# Editing a nanobody against a VOC domain-containing protein

The target is a VOC domain-containing protein.

Target sequence: MPFKPAGYTTVSPYLIVDGASRTIDFLTRVLGATELRRFPDGQGKLMHSEVRIGDTVVMIADGAEGWPPIPAHVHVYVEDVDATFKLALESGATAVQEPTKKDDPDKRGGIKDAGGTTWWIATKVE

Starting nanobody, numbered sequentially along the chain: QVQLVESGGGLVQAGGSLRLSCAASGYVSEIFVMGWYRQAPGKERELVAGILLAYGPAYYADSVKGRFTISRDNAKNTVYLQMNSLKPEDTAVYYCAATYLEDPDYKYWGQGTQVTVSS

Predicted structure:
Amino acid sequence: MPFKPAGYTTVSPYLIVDGASRTIDFLTRVLGATELRRFPDGQGKLMHSEVRIGDTVVMIADGAEGWPPIPAHVHVYVEDVDATFKLALESGATAVQEPTKKDDPDKRGGIKDAGGTTWWIATKVE
Amino acid sequence: QVQLVESGGGLVQAGGSLRLSCAASGYVSEIFVMGWYRQAPGKERELVAGILLAYGPAYYADSVKGRFTISRDNAKNTVYLQMNSLKPEDTAVYYCAATYLEDPDYKYWGQGTQVTVSS
């Protein structure tokens, strides 16, 4: 008997954000996330939710008393960092760093979504 | 099937306190969320407080924040609602609810317990 459900990753980031539903919409549009489940509170917030981005499950919940939104940093590889960065800005994110190629194999940029999470997006170009 | 049994309701003067309990029995192994809802006469049922049994935060309606505290005893599959500084507008039937991980859209309900706050 497997110790974890099929289709779930061994490690999942758990993002505590301001506006979990809005964060899911952003990730769906920009990173191709697919929603697995959500547990709404009936007042416009999510007590818990799960999306899949590529091969990884990301868990997302709204902040609550004693569990404030906490800024997180998440690194994600995408097929085209330039296109993804542009789409993120068009979808309400703010730029942290424009996609830039440095000495390592990755072209990388950073954006901050409306819920407070910073996404470091990269494409391996070498 | 889960069975939910509420207890602890009653009559209390404004400013007083009550503690509600909700014990879950039956198929409890995959209950993911438990919570308290209330329904005052002529009003719709509303969330009062919710909690994820395994981890994570408690959620509260704005009208009860700072006065009510939800807590859990996972060994007993029981959640509690500590209600302090009660007001007449807290008068309602209070319902326990549970949601399974596998079926997030469906809630199982207790039969309810009356809380009456006199001024």

All structures and outcomes described here are computed predictions, and none comes from an experiment.

## CDR3 beside target R37

The first variant carries L101Y in the binder's CDR3. In the starting design, L101 rests against target R37 and F39, and its backbone hydrogen-bonds to R37. The calculation strongly favors the edit, and this variant becomes the baseline. Y101 keeps those contacts, lies against target E50, and adds side-chain hydrogen bonds to target Y8, R37 and E50. Tyrosine probably suits this site because its ring supplies a broad surface while its hydroxyl reaches polar groups that leucine cannot engage.

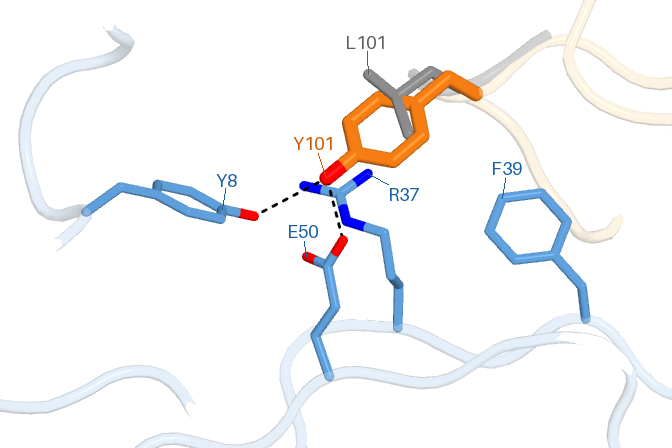
L101Y beside target Y8, R37, F39 and E50, with the old side chain in gray, the new one in orange and target residues in blue. Only one of the repeated predictions is pictured each time, with dashes for its possible hydrogen bonds; some don't hold up in repeat predictions, and the text doesn't count them.

E102D shortens the neighboring binder residue, a glutamate that forms a salt bridge with target R37. The variant performs about as well as the baseline in silico and is not carried forward. D102 makes the same salt bridge, which suggests that either acid can reach the flexible arginine.

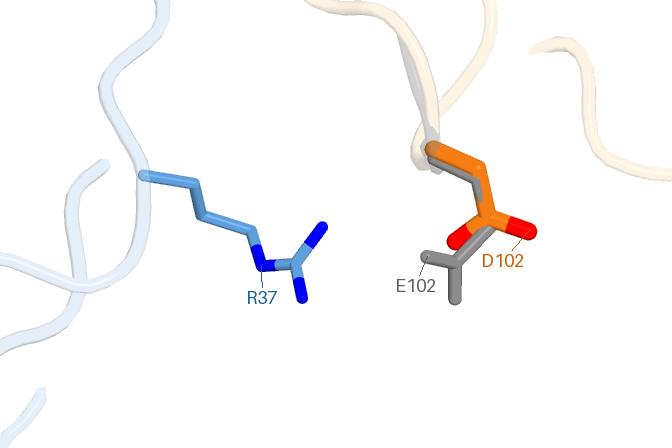
E102D with target R37.

## CDR2 and CDR3 around target M47 and F39

Y59A removes a ring from the binder's CDR2. Y59 lies against target M47 and A64 and hydrogen-bonds to the backbone of target D62. This variant underperforms in silico, so Y59 stays. Alanine retains only the M47 contact, and binder L52 and Y55 both lose touch with target W67. A methyl group is probably too small to fill this space, although the edit removes ring and hydroxyl together and cannot distinguish their roles.

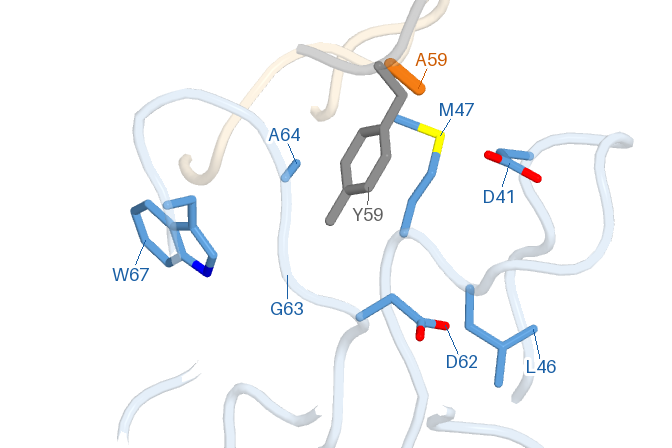
Y59A near target M47, D62, A64 and W67.

Y101A cuts back the CDR3 tyrosine that touches target R37, F39 and E50 and hydrogen-bonds to Y8, R37 and E50. It is heavily disfavored by the calculation and is dropped. Only the backbone hydrogen bond to R37 survives at this position. Elsewhere, binder V33 leaves target M47 and binder L52 leaves target W67, while binder Y60 gains a backbone hydrogen bond to target Q43. The size of the loss suggests that the side chain at 101 provides much of this loop's predicted grip.

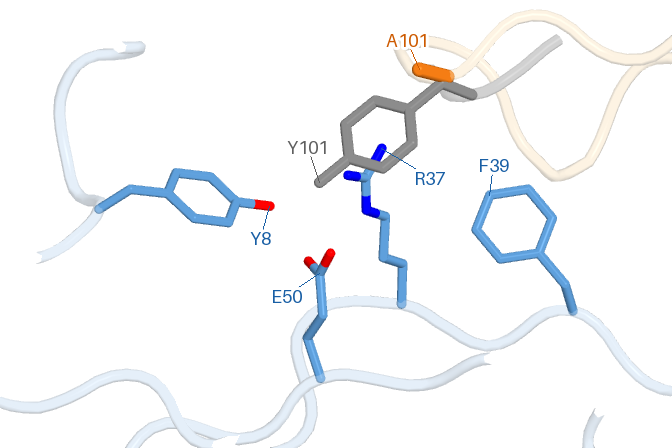
Y101A among target Y8, R37, F39 and E50.

P104T replaces a CDR3 proline that sits against target F39. The variant falls far below the baseline in silico, and proline is retained. T104 still touches F39. Binder L52 loses target W67 and binder Y59 gains a hydrogen bond to the backbone of target M47, but these shifts hardly explain so large a drop. Proline restricts the backbone, so it may be holding CDR3 in a shape that fits the target.

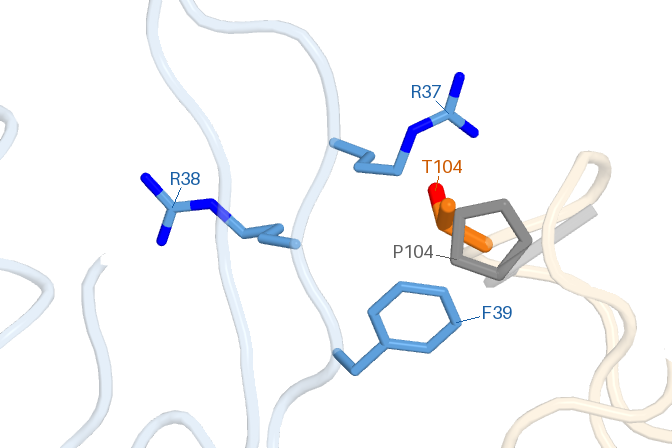
P104T next to target R37, R38 and F39.

T99I changes another CDR3 residue in contact with target F39. This variant outperforms the baseline in silico and replaces it, carrying both I99 and Y101. Isoleucine also meets F39. Binder Y60 gains a backbone hydrogen bond to target Q43, while the Y101 side chain loses its hydrogen bond to target R37. Both threonine and isoleucine branch at the beta carbon, so the likely benefit is a larger, wholly nonpolar surface against the phenyl ring.

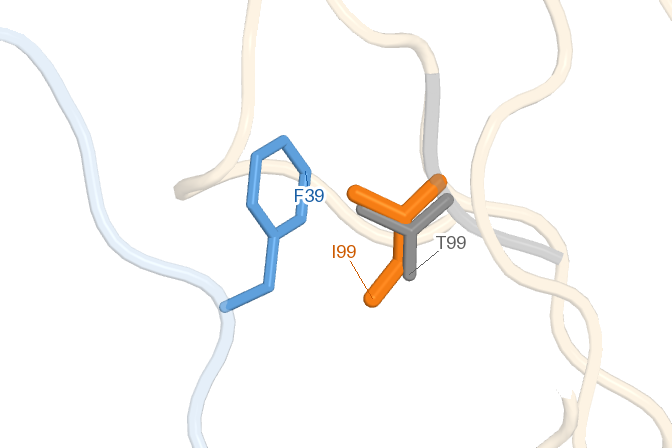
T99I with target F39.

## CDR2 along the target loop from G63 to W67

P57T alters the binder proline that leans on target W67. The calculation shows no clear preference, and the baseline is unchanged. T57 maintains the W67 contact, but binder Y55 loses its own, and binder K65 comes close to the like-charged target K45. Proline's backbone constraint appears less important here than at position 104.

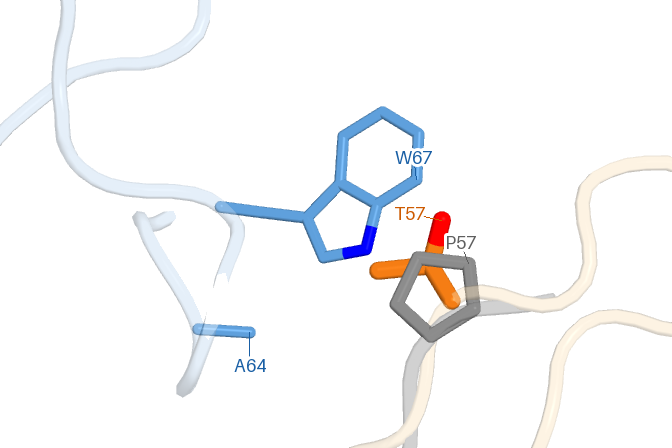
P57T near target A64 and W67.

Y59F deletes just the hydroxyl of binder Y59, which contacts target M47 and A64 and hydrogen-bonds to the backbone of target D62. In silico the variant is about level with the baseline, which keeps its tyrosine. F59 cannot make the hydrogen bond, yet it lies against M47, D62 and A64. Set beside Y59A, this suggests that the ring does most of the work. A hydrogen bond at an interface often adds little, because it replaces one made with water.

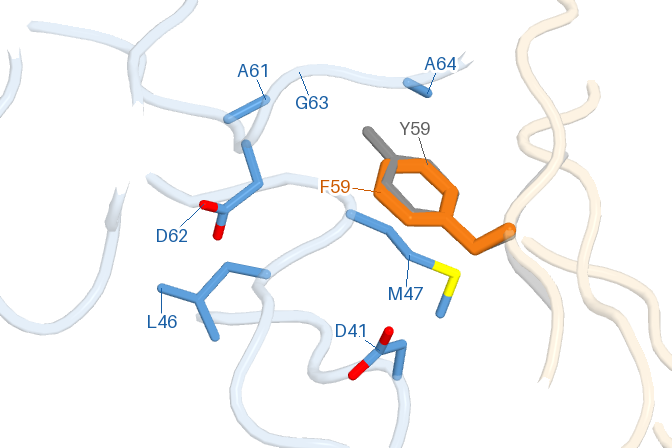
Y59F beside target M47, D62 and A64.

## The CDR3 and CDR1 side chains near target E50 and H48

Y101L restores the original leucine, now in the presence of I99. In this baseline, binder Y101 touches target R37 and E50, with hydrogen bonds from its side chain to Y8 and E50 and from its backbone to R37. The calculation disfavors the reversion, and Y101 remains. Leucine keeps the contact and the backbone bond with R37 but loses Y8 and E50. Nonpolar bulk alone seems insufficient at this partly polar site, though these variants do not separate the tyrosine's ring from its hydroxyl.

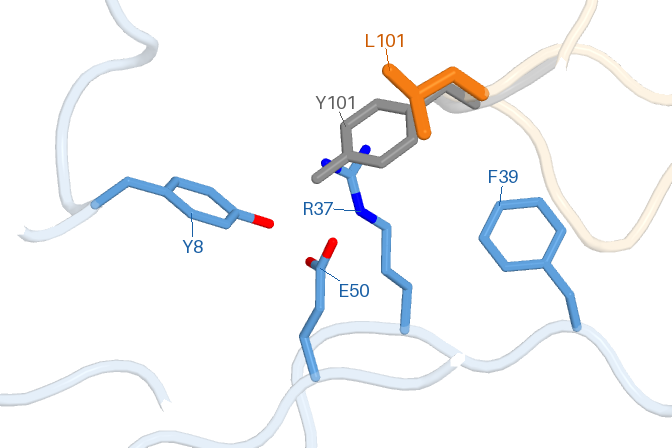
Y101L among target Y8, R37, F39 and E50.

F32S puts a small polar residue in the binder's CDR1, where F32 contacts target F39 and H48. The variant underperforms by a wide margin in silico and is set aside. S32 still reaches F39 but no longer H48, and a new hydrogen bond from binder Y59 to the backbone of target M47 does not make up the difference. Serine probably leaves a gap where the phenyl ring lay against the target's aromatic side chains.

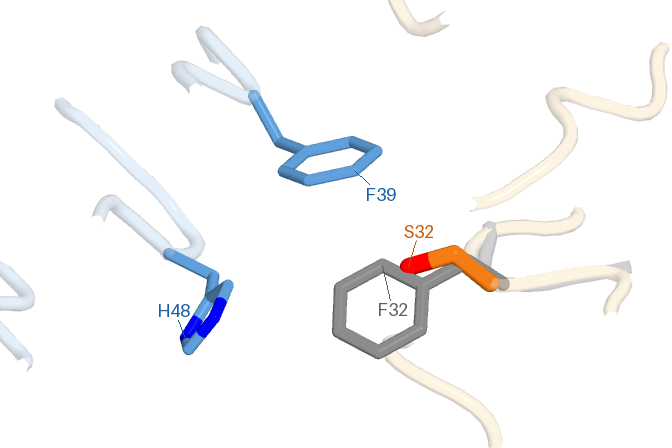
F32S with target F39 and H48.

## CDR2 between target M47 and W67

Y59V introduces a short, branched side chain in place of the binder tyrosine that spans target M47, A64 and the D62 backbone. It is disfavored by the calculation and is not kept. V59 touches target D41 and M47 but reaches neither D62 nor A64. Binder P57 now meets A64 and binder Y101 regains its side-chain hydrogen bond to target R37, while binder Y55 loses target W67. Valine is hydrophobic, but it apparently lacks the length and flat face needed here.

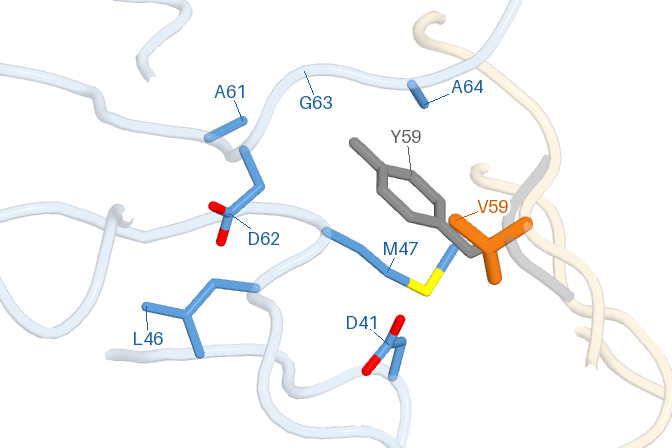
Y59V near target D41, M47, D62 and A64.

P57V revisits the binder proline that rests on target W67. The calculation favors this variant, and V57 joins I99 and Y101 in the baseline. Valine preserves the W67 contact, and binder Y59 gains a hydrogen bond to that tryptophan. Threonine has nearly the same shape and brought no gain, so a fully nonpolar side chain may suit the indole ring better. A small adjustment of CDR2 that repositions Y59 could also contribute.

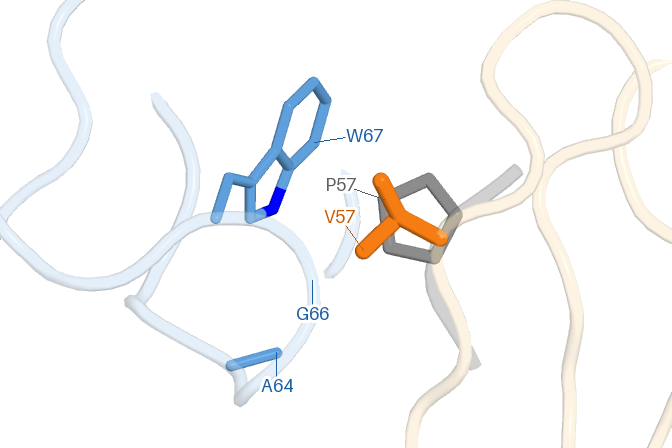
P57V beside target A64, G66 and W67.

Y59I tries a longer branched residue. At this stage binder Y59 contacts target M47 and A64 and hydrogen-bonds to both W67 and the target D62 backbone. The variant underperforms the baseline in silico and is discarded. I59 holds on to M47 alone, and the binder's own D62, a framework residue, loses a backbone hydrogen bond to target Q43. Extra aliphatic bulk does not seem to replace the reach of an aromatic ring.

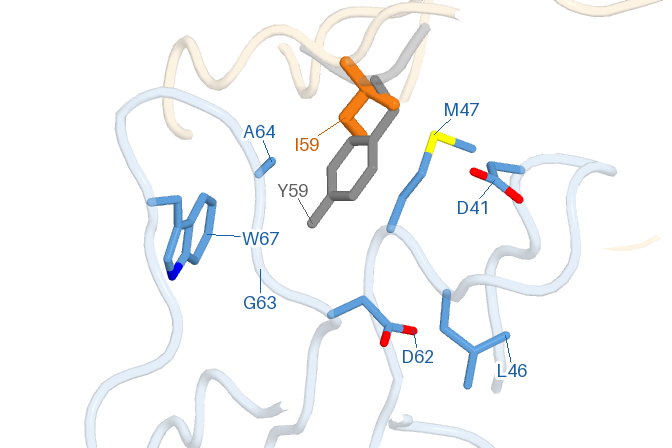
Y59I near target M47, D62, A64 and W67.

V57F enlarges the binder side chain that touches target W67. The edit is disfavored by the calculation, so V57 stays. F57 contacts W67 too, and binder Y59 picks up a hydrogen bond to the backbone of target M47, but binder L52 and Y55 both lose the tryptophan. The larger ring probably crowds out its neighbors, trading a shared fit around W67 for a poorer one.

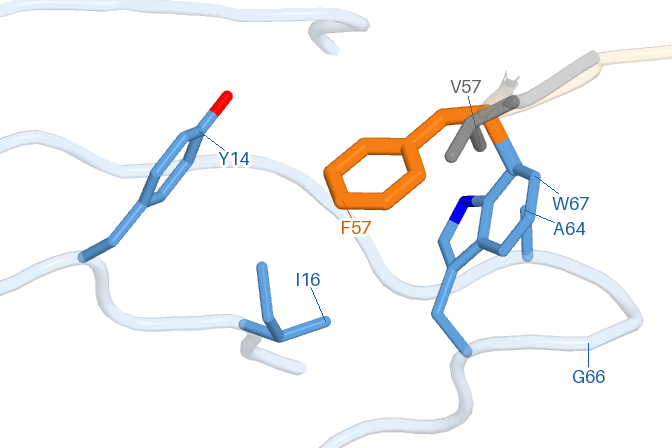
V57F with target Y14, A64 and W67.

## CDR1 and CDR2 around target H48 and M47

F32L exchanges the CDR1 ring that contacts target F39 and H48 for an aliphatic side chain. The calculation strongly disfavors it, and the baseline retains F32. L32 still touches both target residues, and the only contact lost is between binder L52 and target M47, so the contacts explain little of the drop. Together with F32S, the result suggests that this site needs the size and flat aromatic face of phenylalanine. Touching the same neighbors does not guarantee an equally good fit.

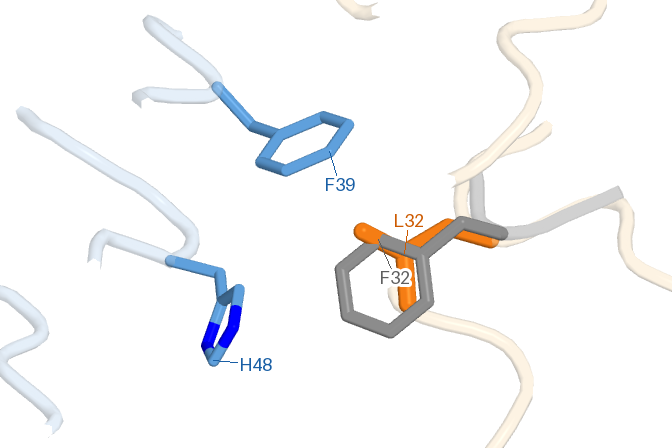
F32L with target F39 and H48.

Y59T places a small hydroxyl-bearing residue where binder Y59 lies against target M47 and A64 and hydrogen-bonds to W67 and the target D62 backbone. This variant underperforms in silico and is not adopted. T59 touches target D41 and M47 and hydrogen-bonds to D41, but it gives up D62, A64 and W67. As with alanine, valine and isoleucine, the missing ring is the likely cause, and a new polar contact does not compensate.

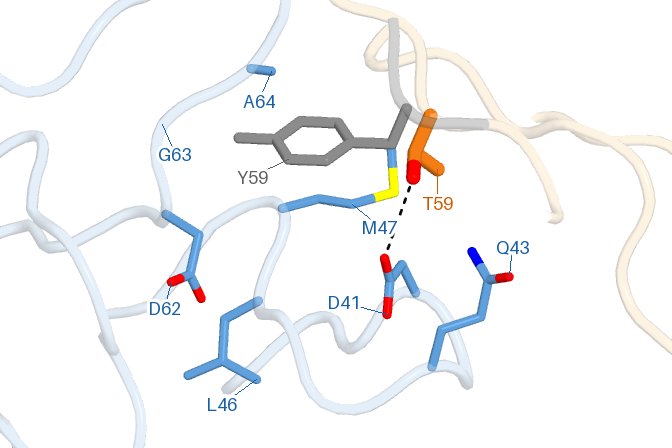
Y59T near target D41, M47, D62 and A64.

## The resulting design

The best design combines L101Y, T99I and P57V. It far outperforms the starting nanobody in silico, and its interface is predicted with confidence.

Final sequence: QVQLVESGGGLVQAGGSLRLSCAASGYVSEIFVMGWYRQAPGKERELVAGILLAYGVAYYADSVKGRFTISRDNAKNTVYLQMNSLKPEDTAVYYCAAIYYEDPDYKYWGQGTQVTVSS

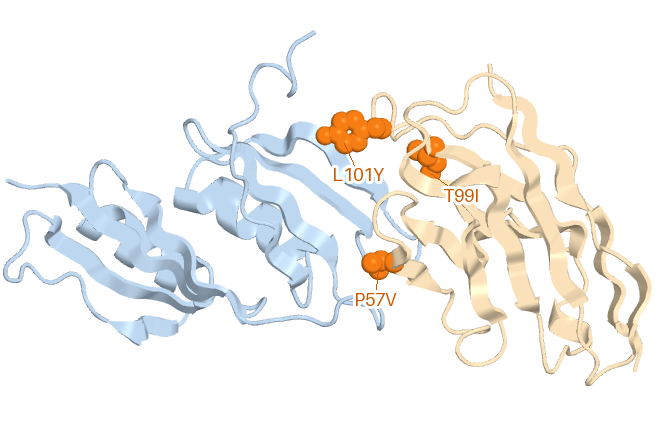
The whole final complex, with the target in pale blue, the binder in pale orange and the side chains that differ from the start as orange spheres.

## What this target wants from a binder

The predictions favor aromatic side chains at binder positions 32, 59 and 101. Position 101 does best with tyrosine, which lies against target R37 and E50 and hydrogen-bonds to them and to Y8. Position 32 calls for phenylalanine against target F39 and H48. Position 59 needs a ring spanning target M47 and A64. Phenylalanine matches tyrosine there, although that comparison precedes V57 and the added hydrogen bond to target W67.

Around the target's own rings, the predictions favor compact nonpolar residues: isoleucine at 99 and proline at 104 against F39, and valine at 57 against W67, alongside binder L52 and Y55. Either glutamate or aspartate serves at binder position 102, near target R37.

The edits to avoid, by the same calculations, are small or aliphatic replacements for the aromatic residues at 32, 59 and 101, threonine in place of P104, and a bulky ring at 57. An extra hydrogen bond is not predicted to rescue a variant that gives up a well-fitted side chain.